The target is an RNA polymerase sigma-70 region 2 domain-containing protein from Cytophagales.

Target sequence: MKNEELFLKKLIQNDKAAVKEIFQANVPLLLKYGHRFTNDVSLVDECLVAVFIDLWKNRATLAQNKSIKIYLLETLRHKIEEKLSQLQLKRA

Starting nanobody, numbered sequentially along the chain: QVQLVESGGGSVQAGGSLRLSCAASGQTLFVFKMGWFRQAPGKEREGVAALHLFTGSTYYADSVKGRFTVSLDNAKNTVYLQMNSLKPEDTALYYCAASLLYRLGSLVPEYYHYWGQGTQVTVSA

In silico complex, binder last:
């Protein structure tokens, strides 16, 4: 939690290096979690990158009372579910 | 968007050395890999060397292992390719490329999203 609090402070200050550090620290967990939903490596990698973009875009609203780890996991699930839903529609 | 500018190409005799540079600008925060590819006349584009910007892992084609070294100057957003012990078969148009994918194919051109215009390397016997 101490390292997460430090990274969150850097995020609020628009520190791009902090975004990279936070993402890199969570990639193993995100990949493990993402592959619970699909074995498609390309899909998970695409969604992983989208989570990174969302972290940067929404960094100011994450400052207060929100675990960065929980945000990343929930965002990844959302993006994967959205992609899987669209693939089902294309098959229909 | 990511812009890639190569430099350092030229002509050299066999056994010589060249150092290629690729400066990246734009939305470089989201680039996970940078790589070097080459295309000789009448041949398909092939991967030469790549570097994962987050893990530091490096990747080399068998034909260049021990002779070429890829490296990063993070402060300048610049990737280098040091080419030593050059051979005539290294003659090609060399491209810098950037990938937005974290894990997939480090030497696979179809997984790279941004490309430079290329710099010519000519190695004479």
């Amino acid at each position: 939690m101490k390292n997460e609090e430090l990274f969150l402070k850097k995020l609020i200050q628009n520190d791009k290096a902090a975004v990279k550090e936070i993402f890199q620290a969570n990639v193993p967990l995100l990949l493990k979690y993402g592959h619970r939903f699909t074995n498609d490596v390309s899909l998970v990698d695409e969604c992983l990158v989208a989570v990174f973009i969302d972290l940067w875009k929404n960094r100011a609203t994450l400052a207060q009372n929100k675990s960065i780890k929980i945000y990343l996991l929930e965002t990844l699930r959302h993006k994967i579910e959205e992609k899987l839903s669209q693939l089902q529609l294309k098959r229909a | 968007q990511v812009q890639l500018v190569e430099s350092g190409g030229g002509s050299v005799q066999a056994g010589g050395s060249l150092r290629l540079s690729c400066a990246a600008s734009g939305q470089t925060l989201f680039v996970f890999k940078m790589g070097w590819f080459r295309q000789a006349p009448g041949k398909e584009r092939e991967g030469v060397a790549a570097l994962h910007l987050f893990t530091g892992s490096t990747y080399y084609a068998d034909s260049v292992k021990g002779r070429f070294t890829v490296s990063l100057d993070n402060a300048k957003n610049t990737v280098y390719l040091q080419m030593n012990s050059l051979k005539p078969e290294d003659t090609a148009l060399y491209y810098c490329a950037a990938s937005l994918l974290y894990r997939l194919g480090s030497l696979v051109p179809e997984y790279y999203h941004y490309w430079g215009q290329g710099t010519q390397v000519t190695v004479s016997a």

All structures and outcomes here are computed predictions, not measurements.

## Trial 1: positions 30 and 54

The binder gets serine in place of both Phe30 and Phe54. Phe30 rests on target Phe52, Ile53 and Trp56, while Phe54 meets target Lys20, Phe23, Gln24 and Phe52. The variant ranks far worse than its parent, the starting design. No reliable binding pose emerges, probably because small polar serines cannot cover this largely hydrophobic surface.

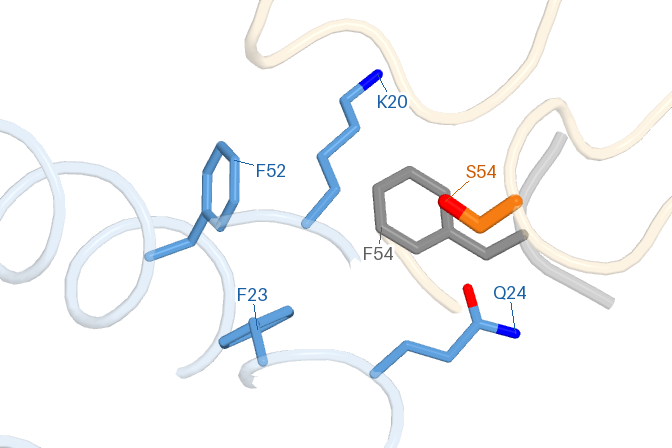
Serine (orange) in place of Phe54 (gray), with target Lys20, Phe23, Gln24 and Phe52 in blue. These views use one predicted model apiece and draw its polar contacts as dashes; the text goes by what most predictions agree on, which may be fewer bonds.

## Trial 2: positions 30 and 103

Proline goes in place of Phe30, a partner of target Trp56, and lysine in place of Arg103. The arginine touches target Leu31, hydrogen-bonds to target His35 and forms a salt bridge with target Asp45. Predicted affinity decreases sharply, and the binder's placement becomes uncertain. Lysine keeps the charge but lacks arginine's hydrogen-bonding geometry, while proline removes an aromatic ring and constrains CDR1. Either could be responsible.

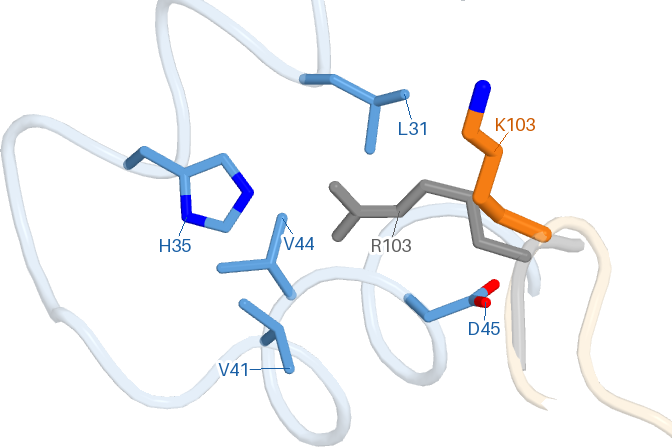
Lysine in place of Arg103, near target Leu31, His35 and Asp45.

## Trial 3: positions 54, 55 and 104

This trial puts lysine in place of Phe54, asparagine in place of Thr55 and phenylalanine in place of Leu104. Phe54 lies against target Lys20 and Phe23, Thr55 grazes target Gln24, and Leu104 contacts target Val41 and Ser42. The modelled interface deteriorates greatly, leaving no dependable pose. Trading a ring for a positive charge beside target Lys20 is one plausible cause.

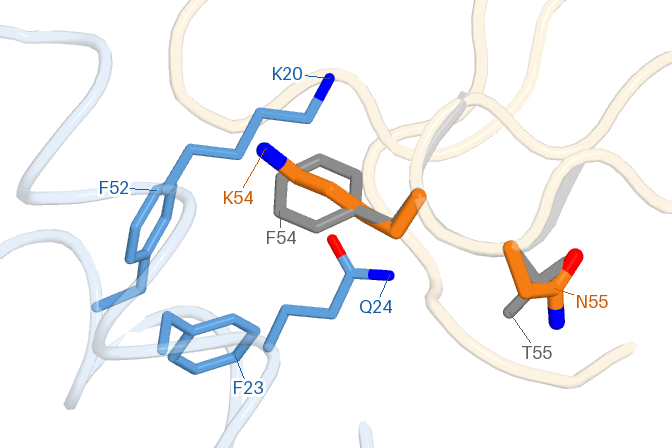
Lysine in place of Phe54 and asparagine in place of Thr55, overlaid on the parent's pose near target Lys20 and Gln24.

## Trial 4: positions 29 and 104

Phenylalanine goes in place of Leu29, which touches target Lys16, Phe52 and Trp56, and glycine in place of Leu104, which touches target Val41 and Ser42. Predicted affinity increases, and this becomes the parent.

Phe29 keeps the leucine's partners and adds target Val19 and Lys20, whereas Gly104 makes no lasting contact. Elsewhere, binder Phe32 loses its packing with target Phe23, Phe54 its packing with target Gln24, and Arg103 its backbone hydrogen bond to target Asp45. The broader ring at 29 may outweigh these losses, though glycine's flexibility could also contribute.

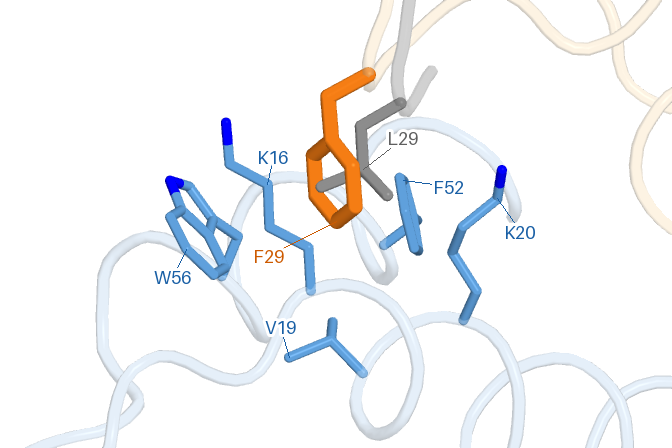
Phenylalanine in place of Leu29, among target Lys16, Val19, Lys20, Phe52 and Trp56.

## Trial 5: positions 30 and 103

Next come valine in place of Phe30, which covers target Phe52, Ile53 and Trp56, and tryptophan in place of Arg103, the partner of target His35 and Asp45. The design ranks far worse and cannot be placed with confidence. Valine's shorter reach and the loss of the salt-bridging charge are both likely costs.

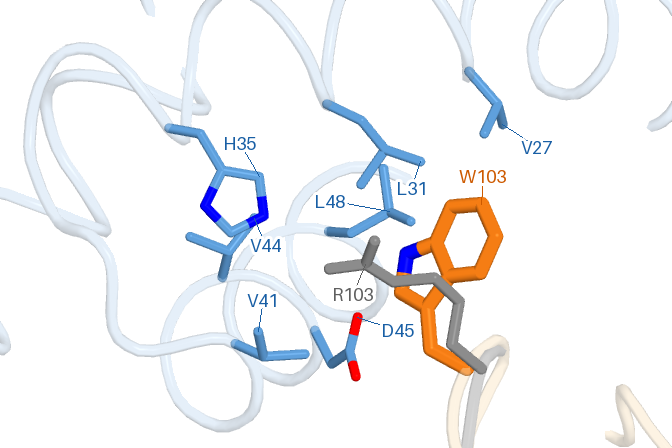
Tryptophan in place of Arg103, overlaid on the parent's pose near target Leu31, His35 and Asp45.

## Trial 6: positions 102, 109 and 112

CDR3 receives tryptophan in place of Tyr102, alanine in place of Pro109 and phenylalanine in place of Tyr112. Only Tyr102 has steady contacts, lying on target Phe23, Val27 and Leu48 and hydrogen-bonding to target Gln24. The modelled interface deteriorates sharply.

Trp102 keeps target Phe23 and Leu48 but exchanges target Gln24 and Val27 for Asp45 and Val49. That shifted seating may fit poorly, although it could reflect this combination of changes more than tryptophan itself.

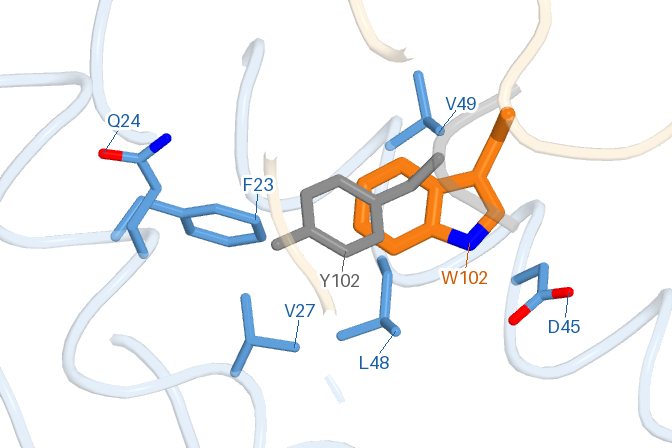
Tryptophan in place of Tyr102, with target Phe23, Gln24, Val27, Asp45, Leu48 and Val49.

## Trial 7: positions 32, 54 and 102

Methionine goes in place of Phe32, which contacts target Val49 and Phe52, and leucine in place of both Phe54 and Tyr102, which share target Phe23. Predicted affinity decreases steeply, with no trustworthy pose. All three replacements are hydrophobic, so ring size and shape probably matter at one or more of these sites.

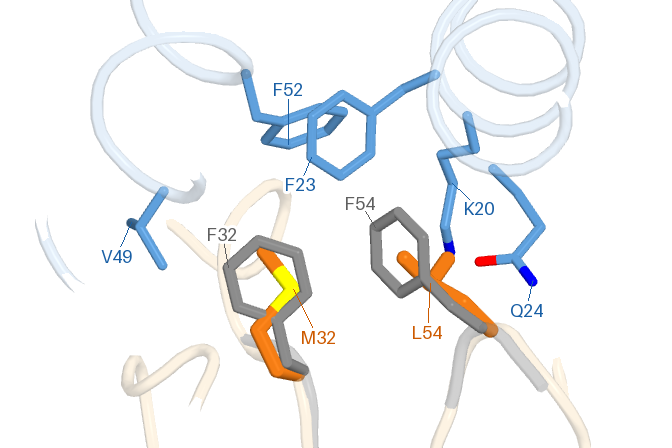
Leucine in place of Phe54 and methionine in place of Phe32, overlaid on the parent's pose near target Phe23, Val49 and Phe52.

## Trial 8: positions 55 and 108

The changes are serine in place of Thr55, which brushes target Gln24, and threonine in place of Val108, which has no stable target contact. This variant ranks worse. Both new residues behave like the old ones, and binder Phe54 even regains packing against target Gln24, so the contacts do not explain the decline.

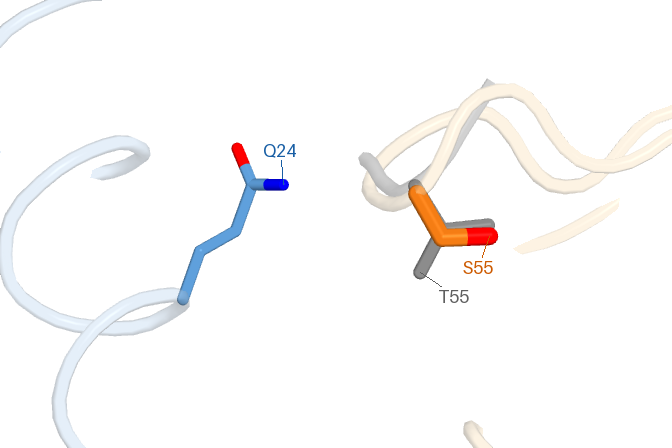
Serine in place of Thr55, beside target Gln24.

## Trial 9: positions 29, 32 and 102

Here the binder has serine in place of Phe29, threonine in place of Phe32 and histidine in place of Tyr102. Both phenylalanines press against target Phe52, and the tyrosine covers target Phe23, Val27 and Leu48. The modelled interface deteriorates severely and the pose is unresolved. Smaller, more polar side chains presumably bury this surface less well.

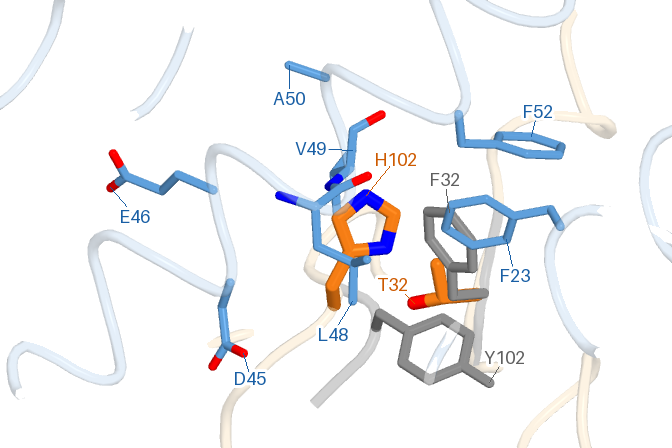
Histidine in place of Tyr102 and threonine in place of Phe32, overlaid on the parent's pose near target Phe23, Leu48 and Phe52.

## Trial 10: positions 100, 102 and 109

Glutamine goes in place of Leu100, tryptophan in place of Tyr102 and alanine in place of Pro109. Leu100 skims target Val49, Tyr102 engages target Phe23, Gln24, Val27 and Leu48, and Pro109 has no regular partner. The modelled interface improves, and all three changes pass into the parent.

Trp102 now packs against all four of the tyrosine's partners, while Gln100 still only skims target Val49. Binder Phe32 recovers target Phe23, and Phe54 trades that residue for packing and a backbone hydrogen bond with target Gln24. Trial 6 also had Trp102 and Ala109, so the difference lies at 100 or 112. Gln100 may help the loop seat the larger ring, but no variant isolates it.

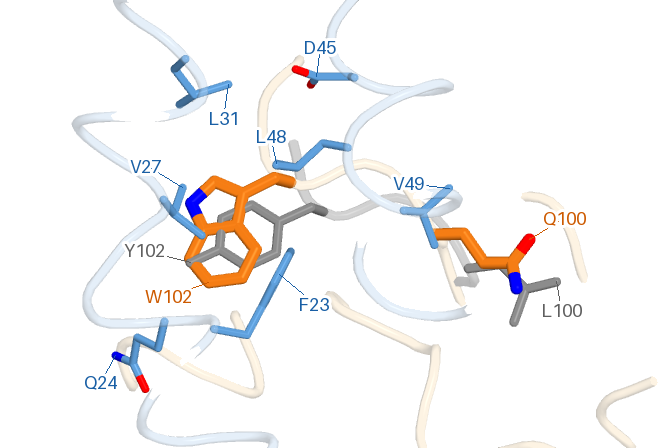
Tryptophan in place of Tyr102 and glutamine in place of Leu100, with target Phe23, Gln24, Val27, Leu48 and Val49.

## Trial 11: positions 29, 101 and 103

This trial has tryptophan in place of Phe29, methionine in place of Leu101 and histidine in place of Arg103. Phe29 sits among target Lys16, Val19, Lys20, Phe52 and Trp56, while Leu101 and Arg103 both contact target Asp45. It ranks far worse, without a credible pose. Histidine, shorter and mostly neutral, is unlikely to preserve arginine's salt bridge, though the other changes may also hurt.

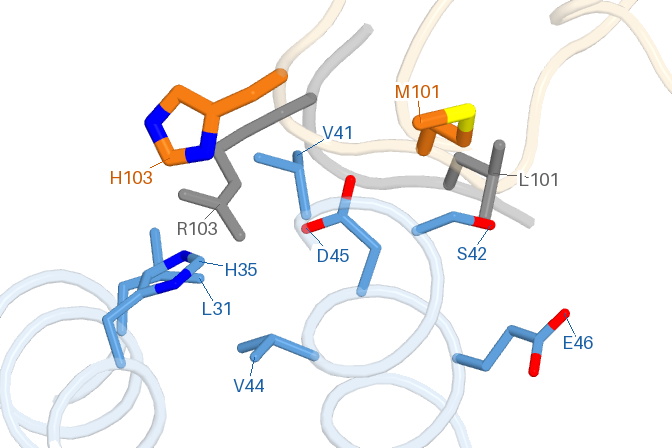
Histidine in place of Arg103 and methionine in place of Leu101, near target His35 and Asp45.

## Trial 12: positions 29 and 102

Tryptophan in place of Phe29, beside target Phe52 and Trp56, now accompanies valine in place of Trp102, which spans target Phe23, Gln24, Val27 and Leu48. Predicted affinity decreases greatly, and no clear pose remains. Crowding at 29, an unfilled space at 102, or both could account for it.

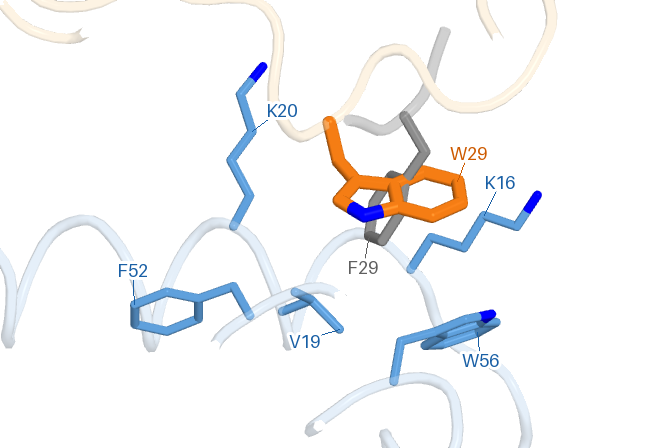
Tryptophan in place of Phe29, with target Val19, Lys20, Phe52 and Trp56.

## Trial 13: positions 32, 53 and 104

The binder takes serine in place of Phe32, proline in place of Leu53 and isoleucine in place of Gly104. Phe32 contacts target Phe23, Val49 and Phe52, Leu53 has a backbone hydrogen bond to target Lys20, and Gly104 now grazes target Asp45. The result ranks far worse, with its placement uncertain. Losing the ring may leave a gap, and the other changes may distort their loops.

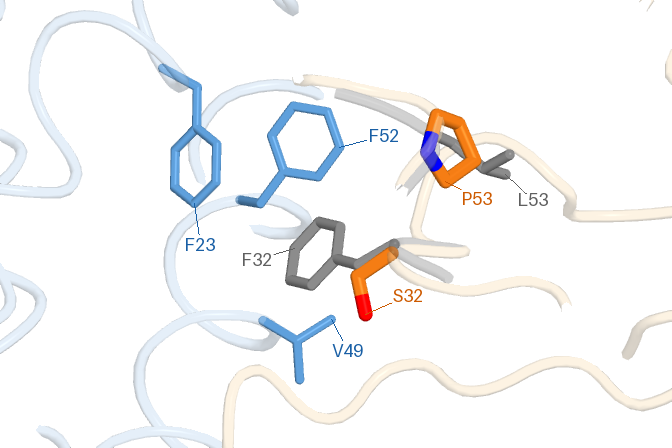
Serine in place of Phe32 and proline in place of Leu53, overlaid on the parent's pose with target Phe23, Val49 and Phe52.

## Trial 14: positions 55, 100 and 102

Serine in place of Thr55 joins two reversions, leucine in place of Gln100 and tyrosine in place of Trp102. Thr55 and Gln100 lightly touch target Gln24 and Val49 respectively, while Trp102 covers the patch around target Val27. Predicted affinity decreases.

Tyr102 hydrogen-bonds to target Gln24 again, but binder Phe54 leaves that residue for target Phe23, which binder Phe32 loses. This undoes the rearrangement of trial 10 and suggests that Gln100 with Trp102 supports the neighboring rings. Ser55, also present in trial 8, may share the blame.

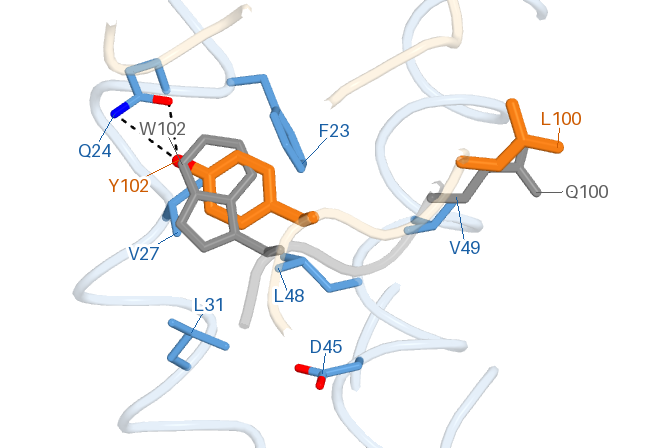
Tyrosine in place of Trp102 and leucine in place of Gln100, near target Phe23, Gln24, Val27 and Val49.

## Trial 15: positions 29, 32 and 104

Arginine goes in place of Phe29, isoleucine in place of Phe32 and glutamate in place of Gly104. Both rings touch target Phe52, Phe29 also meets target Lys16 and Lys20, and Gly104 borders target Asp45. The modelled interface deteriorates drastically, with no settled pose. Besides removing two rings, the changes probably bring like charges together at both 29 and 104.

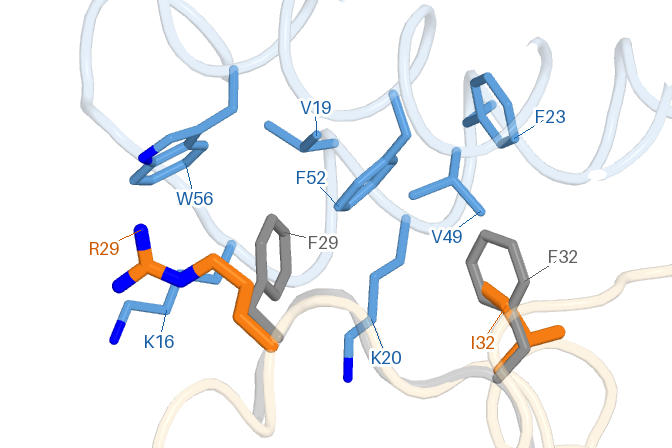
Arginine in place of Phe29 and isoleucine in place of Phe32, with target Lys16, Lys20, Phe23 and Phe52.

## Trial 16: positions 29 and 32

CDR1 gets asparagine in place of Phe29 and aspartate in place of Phe32, whose partners include target Phe23, Phe52 and Trp56. The variant ranks far worse. It adopts a different pose, with Asn29 just reaching target Lys20 and Asp32 holding no contact, which suggests that the rings help anchor the parent's orientation.

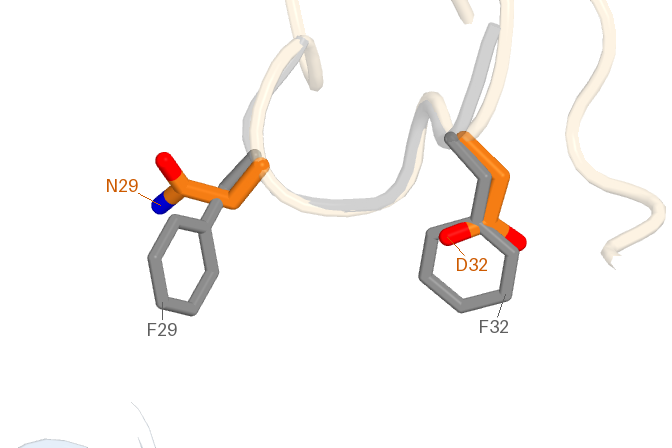
Asparagine in place of Phe29 and aspartate in place of Phe32, with the parent overlaid on the variant.

## Trial 17: positions 29, 30 and 54

The changes are tyrosine in place of Phe29, methionine in place of Phe30 and alanine in place of Phe54. All three old rings contact target Phe52. Predicted affinity decreases by a wide margin, and the pose is unreliable. Thinner packing around that shared partner is a likely cause, so this says little about tyrosine alone.

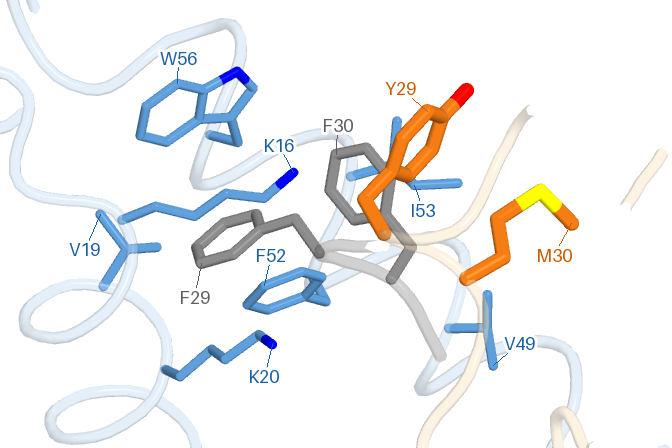
Tyrosine in place of Phe29 and methionine in place of Phe30, near target Phe52, Ile53 and Trp56.

## Trial 18: positions 28, 110 and 112

Tyrosine goes in place of Thr28, lysine in place of Glu110 and phenylalanine in place of Tyr112. None of the old residues touches the target consistently. The design ranks better and becomes the parent. The new residues make no steady contact either, so direct interactions do not explain the gain. An effect on loop shape or overall charge is possible.

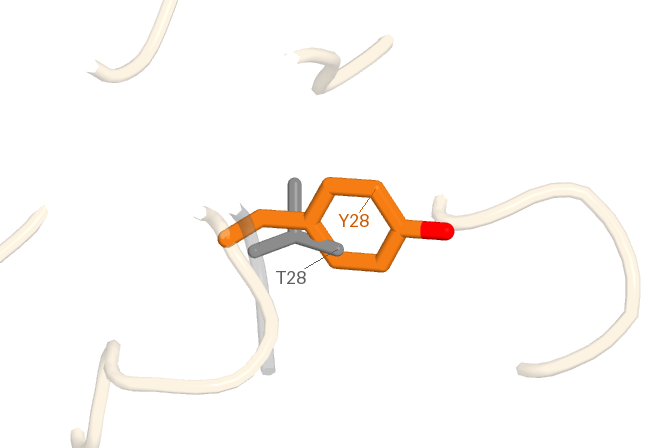
Tyrosine in place of binder Thr28, with no target residue close enough to show.

## Trial 19: positions 54, 55 and 102

This trial puts isoleucine in place of Phe54, serine in place of Thr55 and tyrosine in place of Trp102. All three border target Gln24, with Phe54 also on target Lys20 and Phe52, and Trp102 on target Phe23, Val27 and Leu48. The modelled interface deteriorates greatly and no firm pose emerges. Trial 14 retained a pose with Ser55 and Tyr102, making Ile54 the main suspect, although the backgrounds differ.

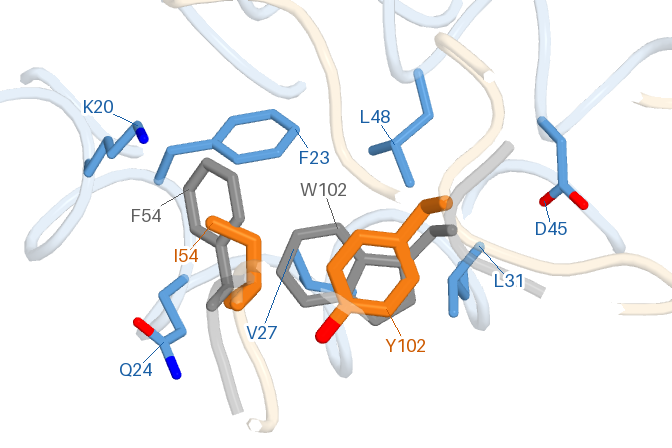
Tyrosine in place of Trp102 and isoleucine in place of Phe54, near target Lys20, Phe23, Gln24 and Val27.

## What the predictions favor

The best design comes from trial 18 and ranks far better than the start, with a confidently modelled interface. It carries forward Tyr28, Phe29, Gln100, Trp102, Gly104, Ala109, Lys110 and Phe112.

Final sequence: QVQLVESGGGSVQAGGSLRLSCAASGQYFFVFKMGWFRQAPGKEREGVAALHLFTGSTYYADSVKGRFTVSLDNAKNTVYLQMNSLKPEDTALYYCAASQLWRGGSLVAKYFHYWGQGTQVTVSA

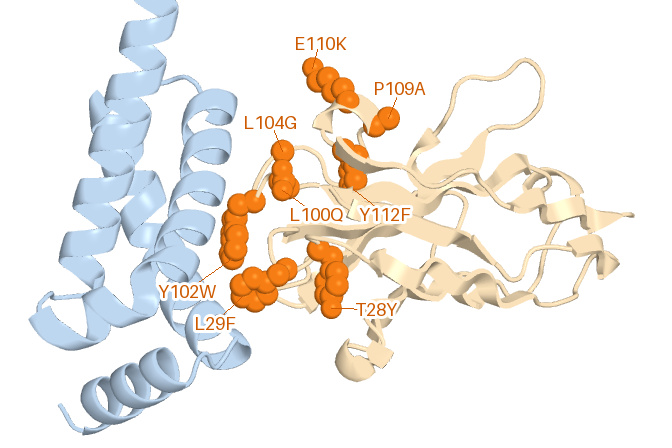
The final complex, with the target in pale blue, the binder in pale orange and side chains that differ from the start as orange spheres.

The predictions favor aromatic rings spread across the target's hydrophobic helical face. Binder phenylalanines at 29, 30, 32 and 54 surround target Phe52, with the first two also covering target Trp56. Tryptophan at 102, favored in the company of binder Gln100, lies over target Phe23, Gln24, Val27 and Leu48. At the polar edge, arginine at 103 pairs with target His35 and Asp45, and binder Leu101 packs alongside. Position 104 can do without a side chain.

Every trial combines changes, so these preferences are inferences. The predictions disfavor combinations that replace the core rings with small, polar, charged or aliphatic residues, enlarge Phe29 to tryptophan, replace Arg103 or put serine at 55.